# A nanobody against the flagellar protein FlbD

The starting design is a nanobody (VHH) modelled against the flagellar protein FlbD, which it holds with all three CDR loops and one face of its framework. Every structure and outcome here is computed, and none has been confirmed by experiment.

Target sequence: MSHARQVMIELTRLTGETFKLNVLMIEQIQSHPDTTITLVNGKKLVVADTEDEVSERILAVYRSAGFSAVHIETGDKDE

Starting design: QVQLQESGGGLVQAGGSLRLSCAASGRTSSIDVMGWFRQAPGKEREFVAAIFLSSGYTNYADSVKGRFTISRDNAKNTVYLQMNSLKPEDTAVYYCAAIEYGTGSSIRYYWGQGTQVTVSS

Modelled complex:
Amino acid sequence: MSHARQVMIELTRLTGETFKLNVLMIEQIQSHPDTTITLVNGKKLVVADTEDEVSERILAVYRSAGFSAVHIETGDKDE
Amino acid sequence: QVQLQESGGGLVQAGGSLRLSCAASGRTSSIDVMGWFRQAPGKEREFVAAIFLSSGYTNYADSVKGRFTISRDNAKNTVYLQMNSLKPEDTAVYYCAAIEYGTGSSIRYYWGQGTQVTVSS
């Protein structure tokens, strides 16, 4: 099962509908002026999210998957 | 800067198993993820499996979960794809990929030349 550390990001279509995309399929992100995502299969997706928003979500997935234990925070910190 | 060499492909009967290998060489210290993609004739290239090299976290396409296992040998910069319970729909050229995700908007993919897997019914 891969639910806890999924490599998915949520994006918004120009219609306002949200969908999830596997970051491992994302090859390129460009603004034209809308954000266009090019996938490794050649498919292009146009989204309402800004290039910077998409990039930060990709990096957040990478950090989460690369540092899985450091993202767990308990309610009883000693500090 | 990164070279990838796949091996282990071939012809196998449905229900059989194969183990693919991918050795990375060159400037490998910046690689964040290694994985496998596949492309069947007349179809788009699709994700199969990946492993994040720093954490060991793995992710699989739904179509292969429970049948395929990705693993690594970091000392040899090598990843493996153990493919069990193979089906004719698994027939494809399998590509090893190495991924550097940089700033998130300048992701770098390195691709191997591919190895053919053919599953006969």

Numbering runs sequentially along each chain and follows no antibody scheme. Residues belong to the binder unless marked as the target's.

Framework residues F37, F47 and W111 cover a nonpolar patch made of target L24, M25 and V40. D32, V33, F52 and Y101 gather around target Y62, while CDR2 also reaches target R5, V7, A65 and G66. In CDR3, I107 and Y109 rest against target I26. Each design below is made from the current lead, the best design so far, and compared with it.

## Design 1: Y57→L

With Y57→L, the binder is predicted to hold the target about as tightly as the starting design. The CDR2 tyrosine lies against target R5 and A65 and hydrogen-bonds to the R5 backbone. Leucine keeps both neighbours but loses the bond, and V33 slips off target Y62. Neither loss seems to matter much, and the starting design remains the lead.

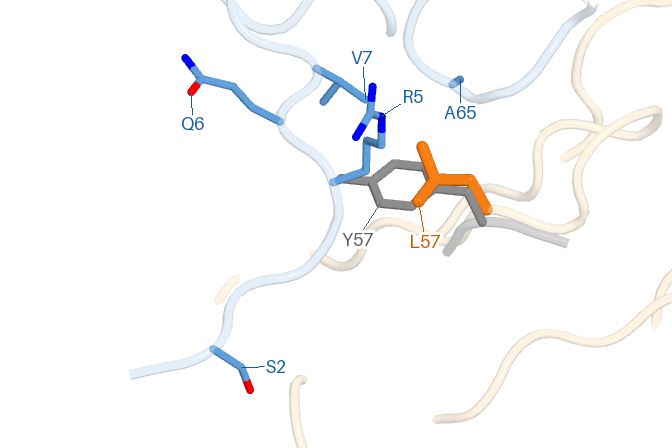
Y57→L near target R5, V7 and A65, with the old side chain in gray, the new one in orange and target residues in blue. Each close-up shows one of several predicted models, with close polar atoms joined by dashes; the description keeps to bonds found in a majority of the models.

## Design 2: Y101→D

For the Y101→D variant, the modelled interface binds worse. The CDR3 tyrosine leans on target Y62, whereas the aspartate variant has no reliable placement on the target. A short, charged side chain is probably a poor partner for this aromatic surface, since it must shed water to approach it. The swap is dropped.

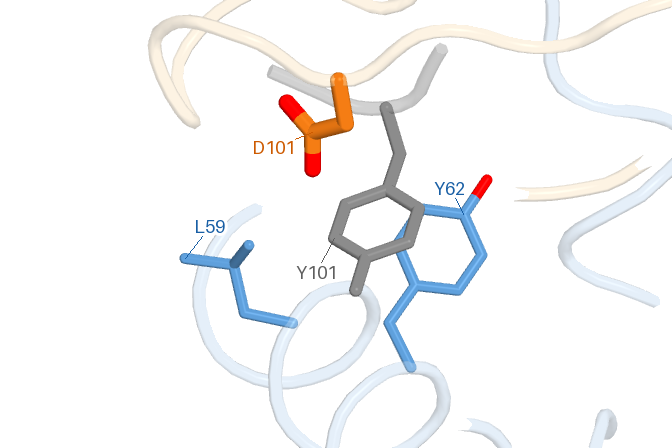
Y101→D beside target L59 and Y62.

## Design 3: D32→Y + F52→L + S105→D + Y109→F

The predicted affinity of D32→Y + F52→L + S105→D + Y109→F comes out far behind the current lead. Beforehand, D32 and F52 both meet target Y62, S105 grazes target E51, and Y109 bonds to the target backbone. The variant has no dependable pose. A smaller residue at 52 or an acid near target E51 could be costly, but the four effects cannot be separated, and the set is discarded.

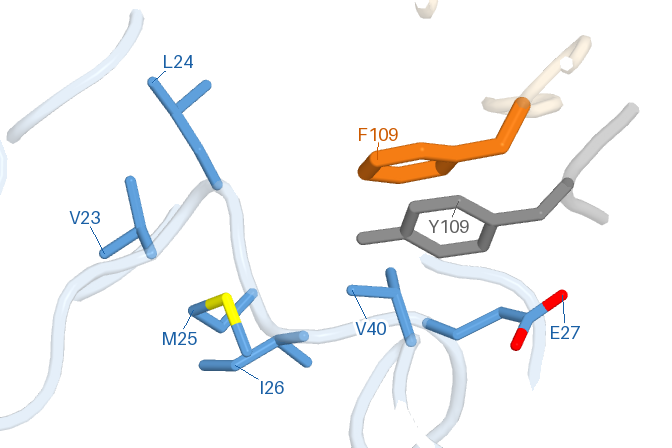
Y109→F, one of the four swaps, among target L24, I26, E27 and V40.

## Design 4: Y109→F

With Y109→F alone, the binder is expected to bind more tightly. Removing the hydroxyl from this CDR3 residue ends its hydrogen bonds to the backbone of target L24 and I26, while the ring stays against target I26, E27 and V40. A buried hydroxyl must give up its bonds to water, and here the replacements may not repay that cost. This design becomes the current lead.

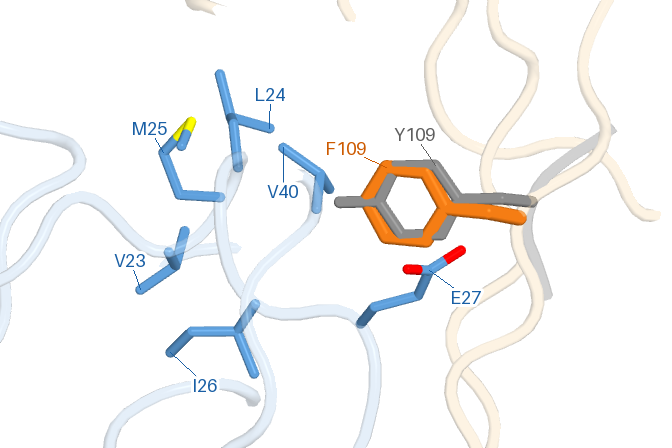
Y109→F with target V23 through E27 and V40.

## Design 5: Y57→R + Y101→D + S105→A + F109→V

For Y57→R + Y101→D + S105→A + F109→V, computed binding is far worse. In the current lead, Y57 touches target A65, Y101 lies on target I58, L59 and Y62, S105 hydrogen-bonds to target E51, and F109 covers target I26, E27 and V40. No trustworthy pose emerges for the variant. Y101→D was unfavorable alone and may contribute again, though three aromatic rings disappear together. None of the swaps is kept.

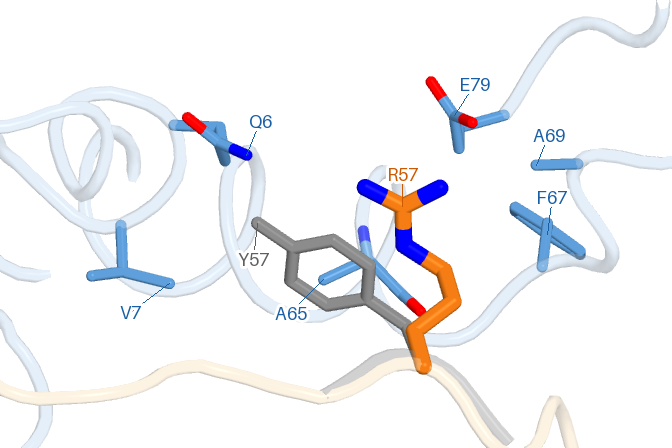
Y57→R near target V7, A65 and F67, with the variant laid onto the earlier design's pose.

## Design 6: Y57→N + G102→I + S105→T + S106→K

The predicted affinity of Y57→N + G102→I + S105→T + S106→K comes out far ahead of the current lead. The binder shifts on the target. Position 105 trades its hydrogen bond to target E51 for a backbone-to-backbone bond with target I29, and the threonine nestles against both residues. Position 57 moves from target A65 to R5. Positions 102 and 106, previously without steady partners, only brush the target, I102 at H71 and E73 and K106 at E27.

Elsewhere, V33 and F52 gain target L24 and E44 reaches target K43. Binder S55 no longer rests on target G66, F109 leaves target I26, and W111 loses a bond to target E27. Threonine favors extended backbone, which could help CDR3 pair with the target strand, but no single swap can be credited. All four pass into the new lead.

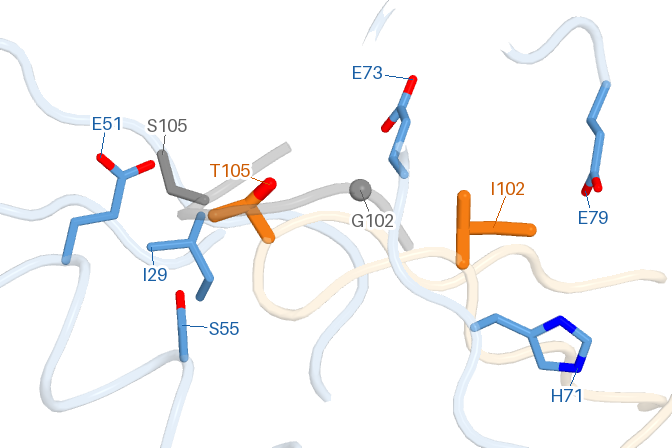
S105→T and G102→I with target I29, E51, H71 and E73.

## Design 7: R108→H

With R108→H, the binder is predicted to bind much like the current lead. Neither side chain at this CDR3 position has a lasting partner on the target, which probably explains the indifference. N57 picks up a hydrogen bond to the backbone of target A65 without evident benefit. R108 stays.

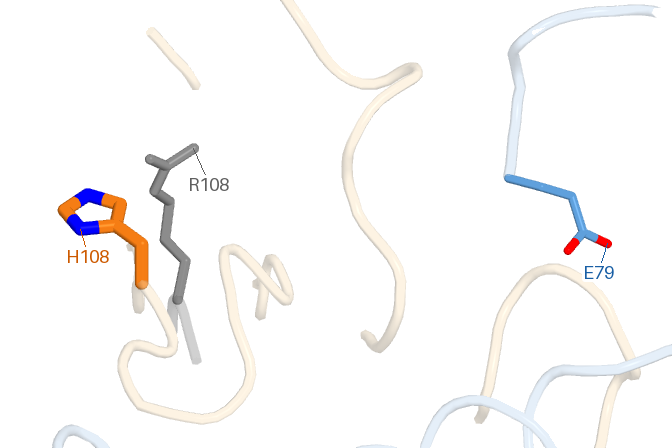
R108→H with target E79.

## Design 8: S55→L + N59→D + G104→Q + R108→I

For S55→L + N59→D + G104→Q + R108→I, the modelled interface binds far worse. Three of the original residues make hydrogen bonds: binder S55 to the backbone of target A65, N59 to the backbone of target R5, and G104, through its own backbone, to target S55. R108 has no steady contact. Leucine and charged aspartate lack side-chain donors, and glutamine needs more room than glycine. Any of these could matter, but the variant cannot be placed reliably. The lead is unchanged.

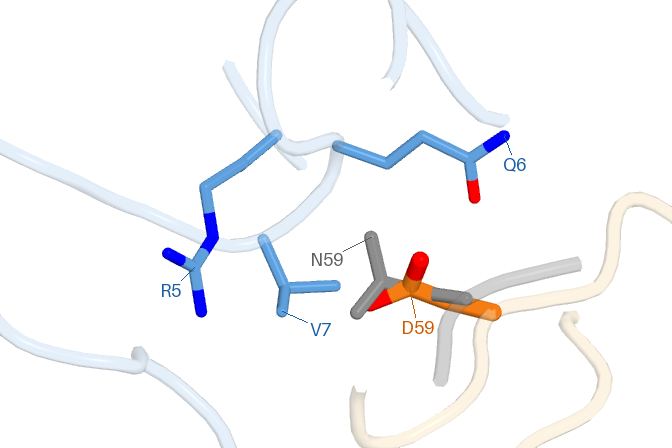
N59→D beside target R5, Q6 and V7.

## Design 9: G104→A

The computed affinity of G104→A falls far behind the current lead. This CDR3 glycine offers a backbone hydrogen bond to target S55. Alanine loses the bond and presses against target S55, I58 and L59. Further away, V33, F52 and N57 lose contact with target Y62, L24 and R5 respectively, although N57 gains a bond to target A65. Even a methyl group seems enough to disturb how the loop sits against the helix, and glycine is retained.

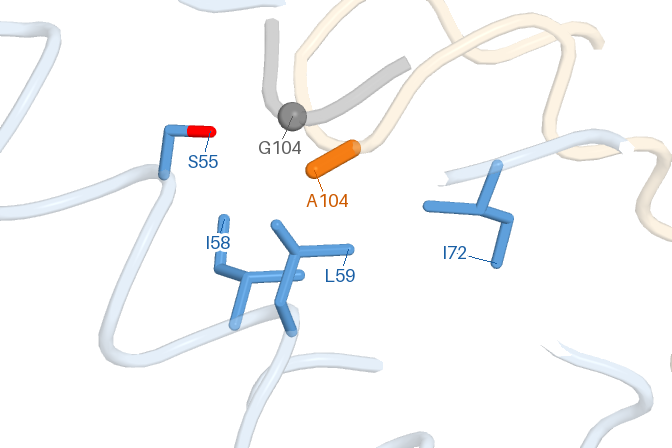
G104→A beside target S55, I58 and L59.

## Design 10: S55→D

With S55→D in CDR2, the binder is predicted to hold the target more tightly. Serine's hydrogen bond to the backbone of target A65 gives way to a salt bridge between aspartate and target R5. D32 also pairs with target R63, F52 reaches target V61, and N57 bonds to the backbone of target H3. In exchange, F37, F52 and N57 release target V40, A65 and R5 respectively. Matching the arginine's positive charge is the likeliest source of the gain, and this design becomes the current lead.

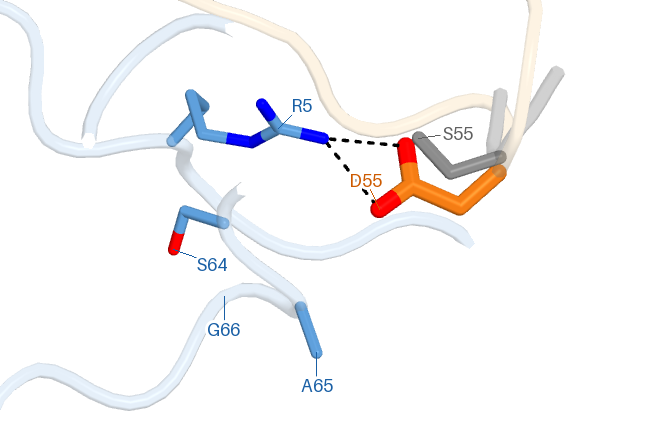
S55→D with target R5, S64, A65 and G66.

## Design 11: D55→F

For the D55→F variant, predicted binding is far worse. Phenylalanine cannot form the salt bridge with target R5 and settles on target G66 instead. The pose shifts, parting D32 from target R63 and F52 from target R5 and L24. Some earlier contacts return, including F37 on target V40, but they apparently do not compensate. D55 stays.

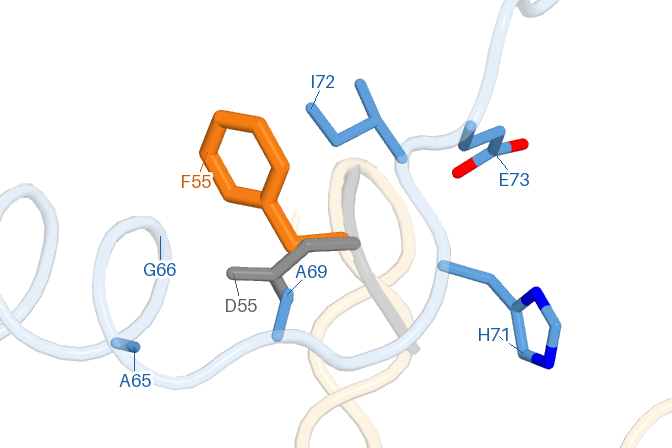
D55→F near target A65, G66 and A69, with the old binder laid onto the new pose.

## Design 12: G104→T

The modelled affinity of G104→T comes out far behind the current lead. Where glycine bonds to target S55 through its backbone, threonine also makes a hydrogen bond and adds contact with target S55 and L59. Yet D32 and V33 both leave target Y62, and the bridge to target R63 opens, as new contacts form around target A65 and F67. As with alanine, local bulk appears to unseat distant parts of the interface. The swap is dropped.

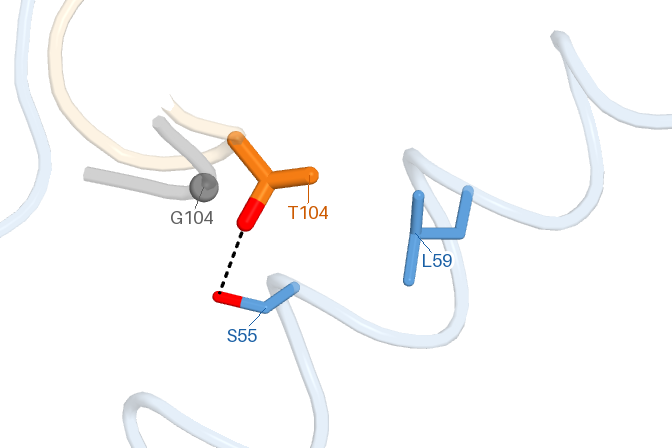
G104→T beside target S55 and L59, with the old binder laid onto the new pose.

## Design 13: D32→E + D55→N + N57→H + Y101→F

With D32→E + D55→N + N57→H + Y101→F, the binder is expected to bind far more loosely. In the current lead, D32 and D55 pair with target R63 and R5, N57 bonds to target H3, and Y101 covers target I58, L59 and Y62. Each swap is chemically modest, yet together they leave no convincing pose. Losing the charge at 55 is a plausible cause, although this design does not isolate it. The lead stands.

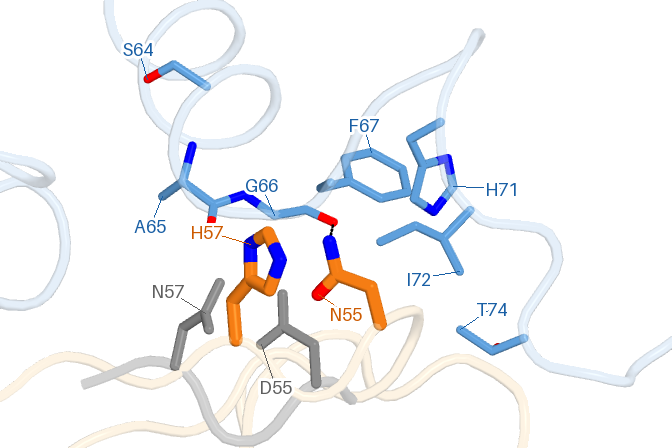
N57→H and D55→N near target S64, A65, G66 and F67.

## Design 14: I107→R

For the I107→R variant, the computed interface binds about the same. This CDR3 isoleucine touches target I26, E27 and Y62, while arginine lies along target I58 and Y62, presumably using its nonpolar stem. Both keep the backbone-to-backbone bond with target E27, which may matter more than the side chain. The bridge from D32 to target R63 and the contact of Y101 with target I58 vanish at no clear net cost. I107 is retained.

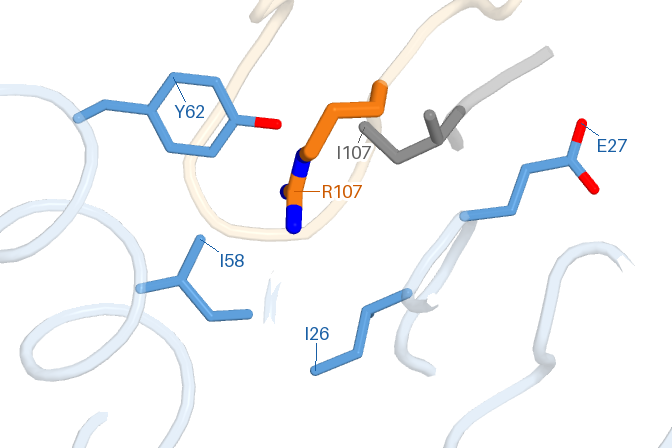
I107→R among target I26, E27, I58 and Y62.

## Design 15: D55→W

The predicted affinity of D55→W trails the current lead by a wide margin. Tryptophan lies against target R5 but offers no opposite charge. N57 moves from target H3 to R5, and G104 loses its bond to target S55. Taken with the phenylalanine result, this suggests that a large ring is no substitute for the compact salt bridge. The lead keeps D55.

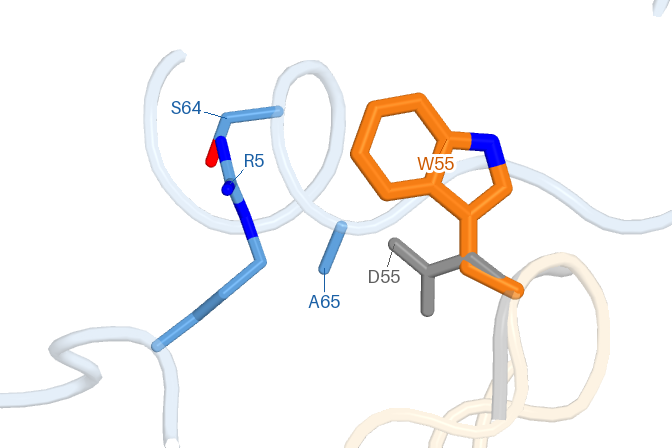
D55→W near target R5, S64 and A65, with the old binder laid onto the new pose.

## Design 16: Y101→L

With Y101→L, the binder is modelled to bind about as well as the current lead. Leucine keeps the tyrosine's contacts with target L59 and Y62 but not I58, and D32 loses its bridge to target R63. Set beside the earlier aspartate result, this suggests that position 101 needs nonpolar surface more than an aromatic ring. Y101 stays.

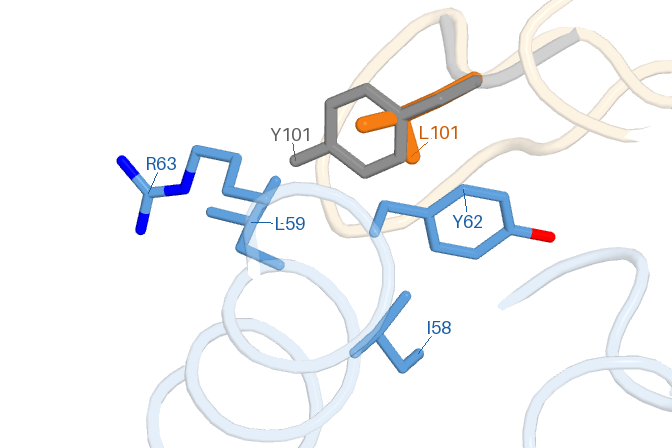
Y101→L beside target I58, L59, Y62 and R63.

## Design 17: N57→H

For the N57→H variant, predicted binding is essentially unchanged. Asparagine touches target H3 and bonds to its backbone, whereas histidine drops the bond and touches both target H3 and R5. Position 57 again seems tolerant, so this swap alone is unlikely to explain design 13. The lead retains N57.

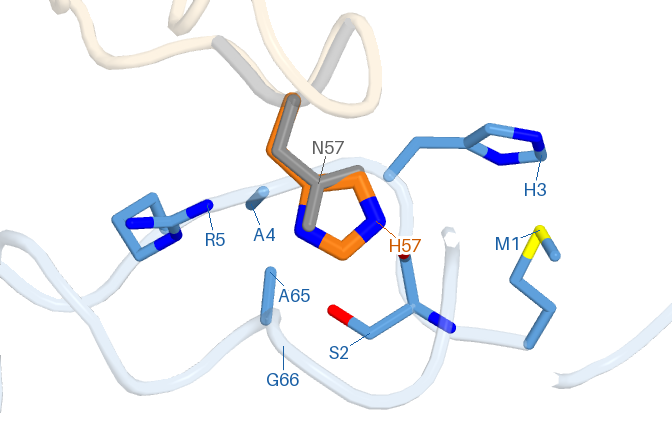
N57→H near target H3, R5 and A65.

## Design 18: D55→E + N57→R + G104→S + F109→Y

The computed affinity of D55→E + N57→R + G104→S + F109→Y comes out far behind the current lead. The original residues meet target R5, H3, S55 and the E27/V40 pair respectively, and the variant gives no reliable pose to compare. Adding a side chain at 104 and restoring the hydroxyl at 109 both run against earlier single-swap results, but their shares here are unknown. The set is discarded.

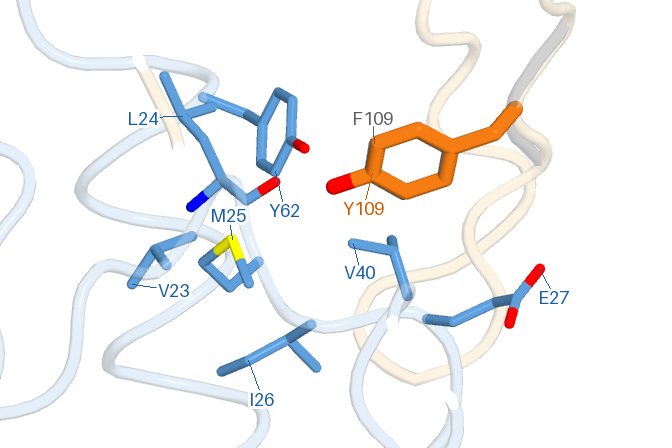
F109→Y near target L24, I26, E27 and V40, with the variant laid onto the earlier design's pose.

## Design 19: D32→Y + F52→S + I99→W + I107→M

With D32→Y + F52→S + I99→W + I107→M, the binder is predicted to hold the target far more loosely. D32, I99 and I107 surround target Y62 in the current lead, and F52 spans target R5, V7, L24 and V61. Larger residues might crowd the target tyrosine, and serine might leave a gap at 52. With the variant's placement uncertain, both ideas remain conjecture, and none of the swaps is kept.

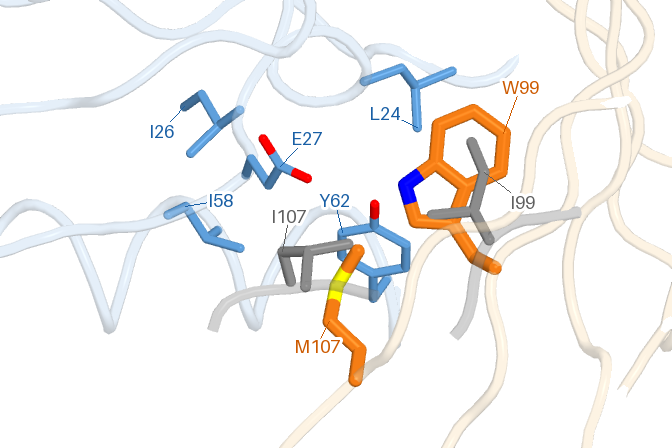
I107→M and I99→W near target I26, E27 and Y62, with the variant laid onto the earlier design's pose.

## The resulting binder

Design 10 is the best overall, with predicted binding far better than that of the starting design. It carries S55→D + Y57→N + G102→I + S105→T + S106→K + Y109→F.

Final sequence: QVQLQESGGGLVQAGGSLRLSCAASGRTSSIDVMGWFRQAPGKEREFVAAIFLSDGNTNYADSVKGRFTISRDNAKNTVYLQMNSLKPEDTAVYYCAAIEYITGTKIRFYWGQGTQVTVSS

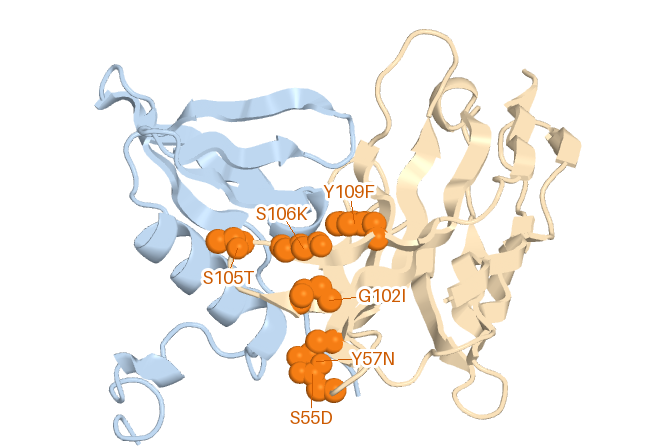
The whole final complex, with the target in pale blue, the binder in pale orange and the side chains that differ from the start as orange spheres.

## What FlbD wants from a binder

The predictions favor a broad, mostly nonpolar interface. Target Y62 is ringed by D32, V33, I99, Y101 and I107, while F52 spans target V7, L24 and V61. Framework F37, F47 and W111 cover target M25, L24 and V40, although their importance rests on the modelled contacts alone. Position 101 accepts tyrosine or leucine, and position 109 does better with phenylalanine than with tyrosine.

They also favor a CDR3 that approaches closely enough to use its backbone. T105 and I107 pair with the target strand at I29 and E27, and G104 bonds to target S55. Glycine is preferred at 104, whereas 107 tolerates arginine with its backbone bond intact. In CDR2, aspartate at 55 is favored opposite target R5. The other arginine pairing, D32 with target R63, appears dispensable, and positions 57 and 108 allow some variation.

The predictions argue against even a small side chain at 104, a large aromatic residue at 55 and aspartate at 101. They also caution against judging a swap by its local contacts: removing hydrogen bonds at 109 improves modelled binding, while adding packing at 104 greatly weakens it.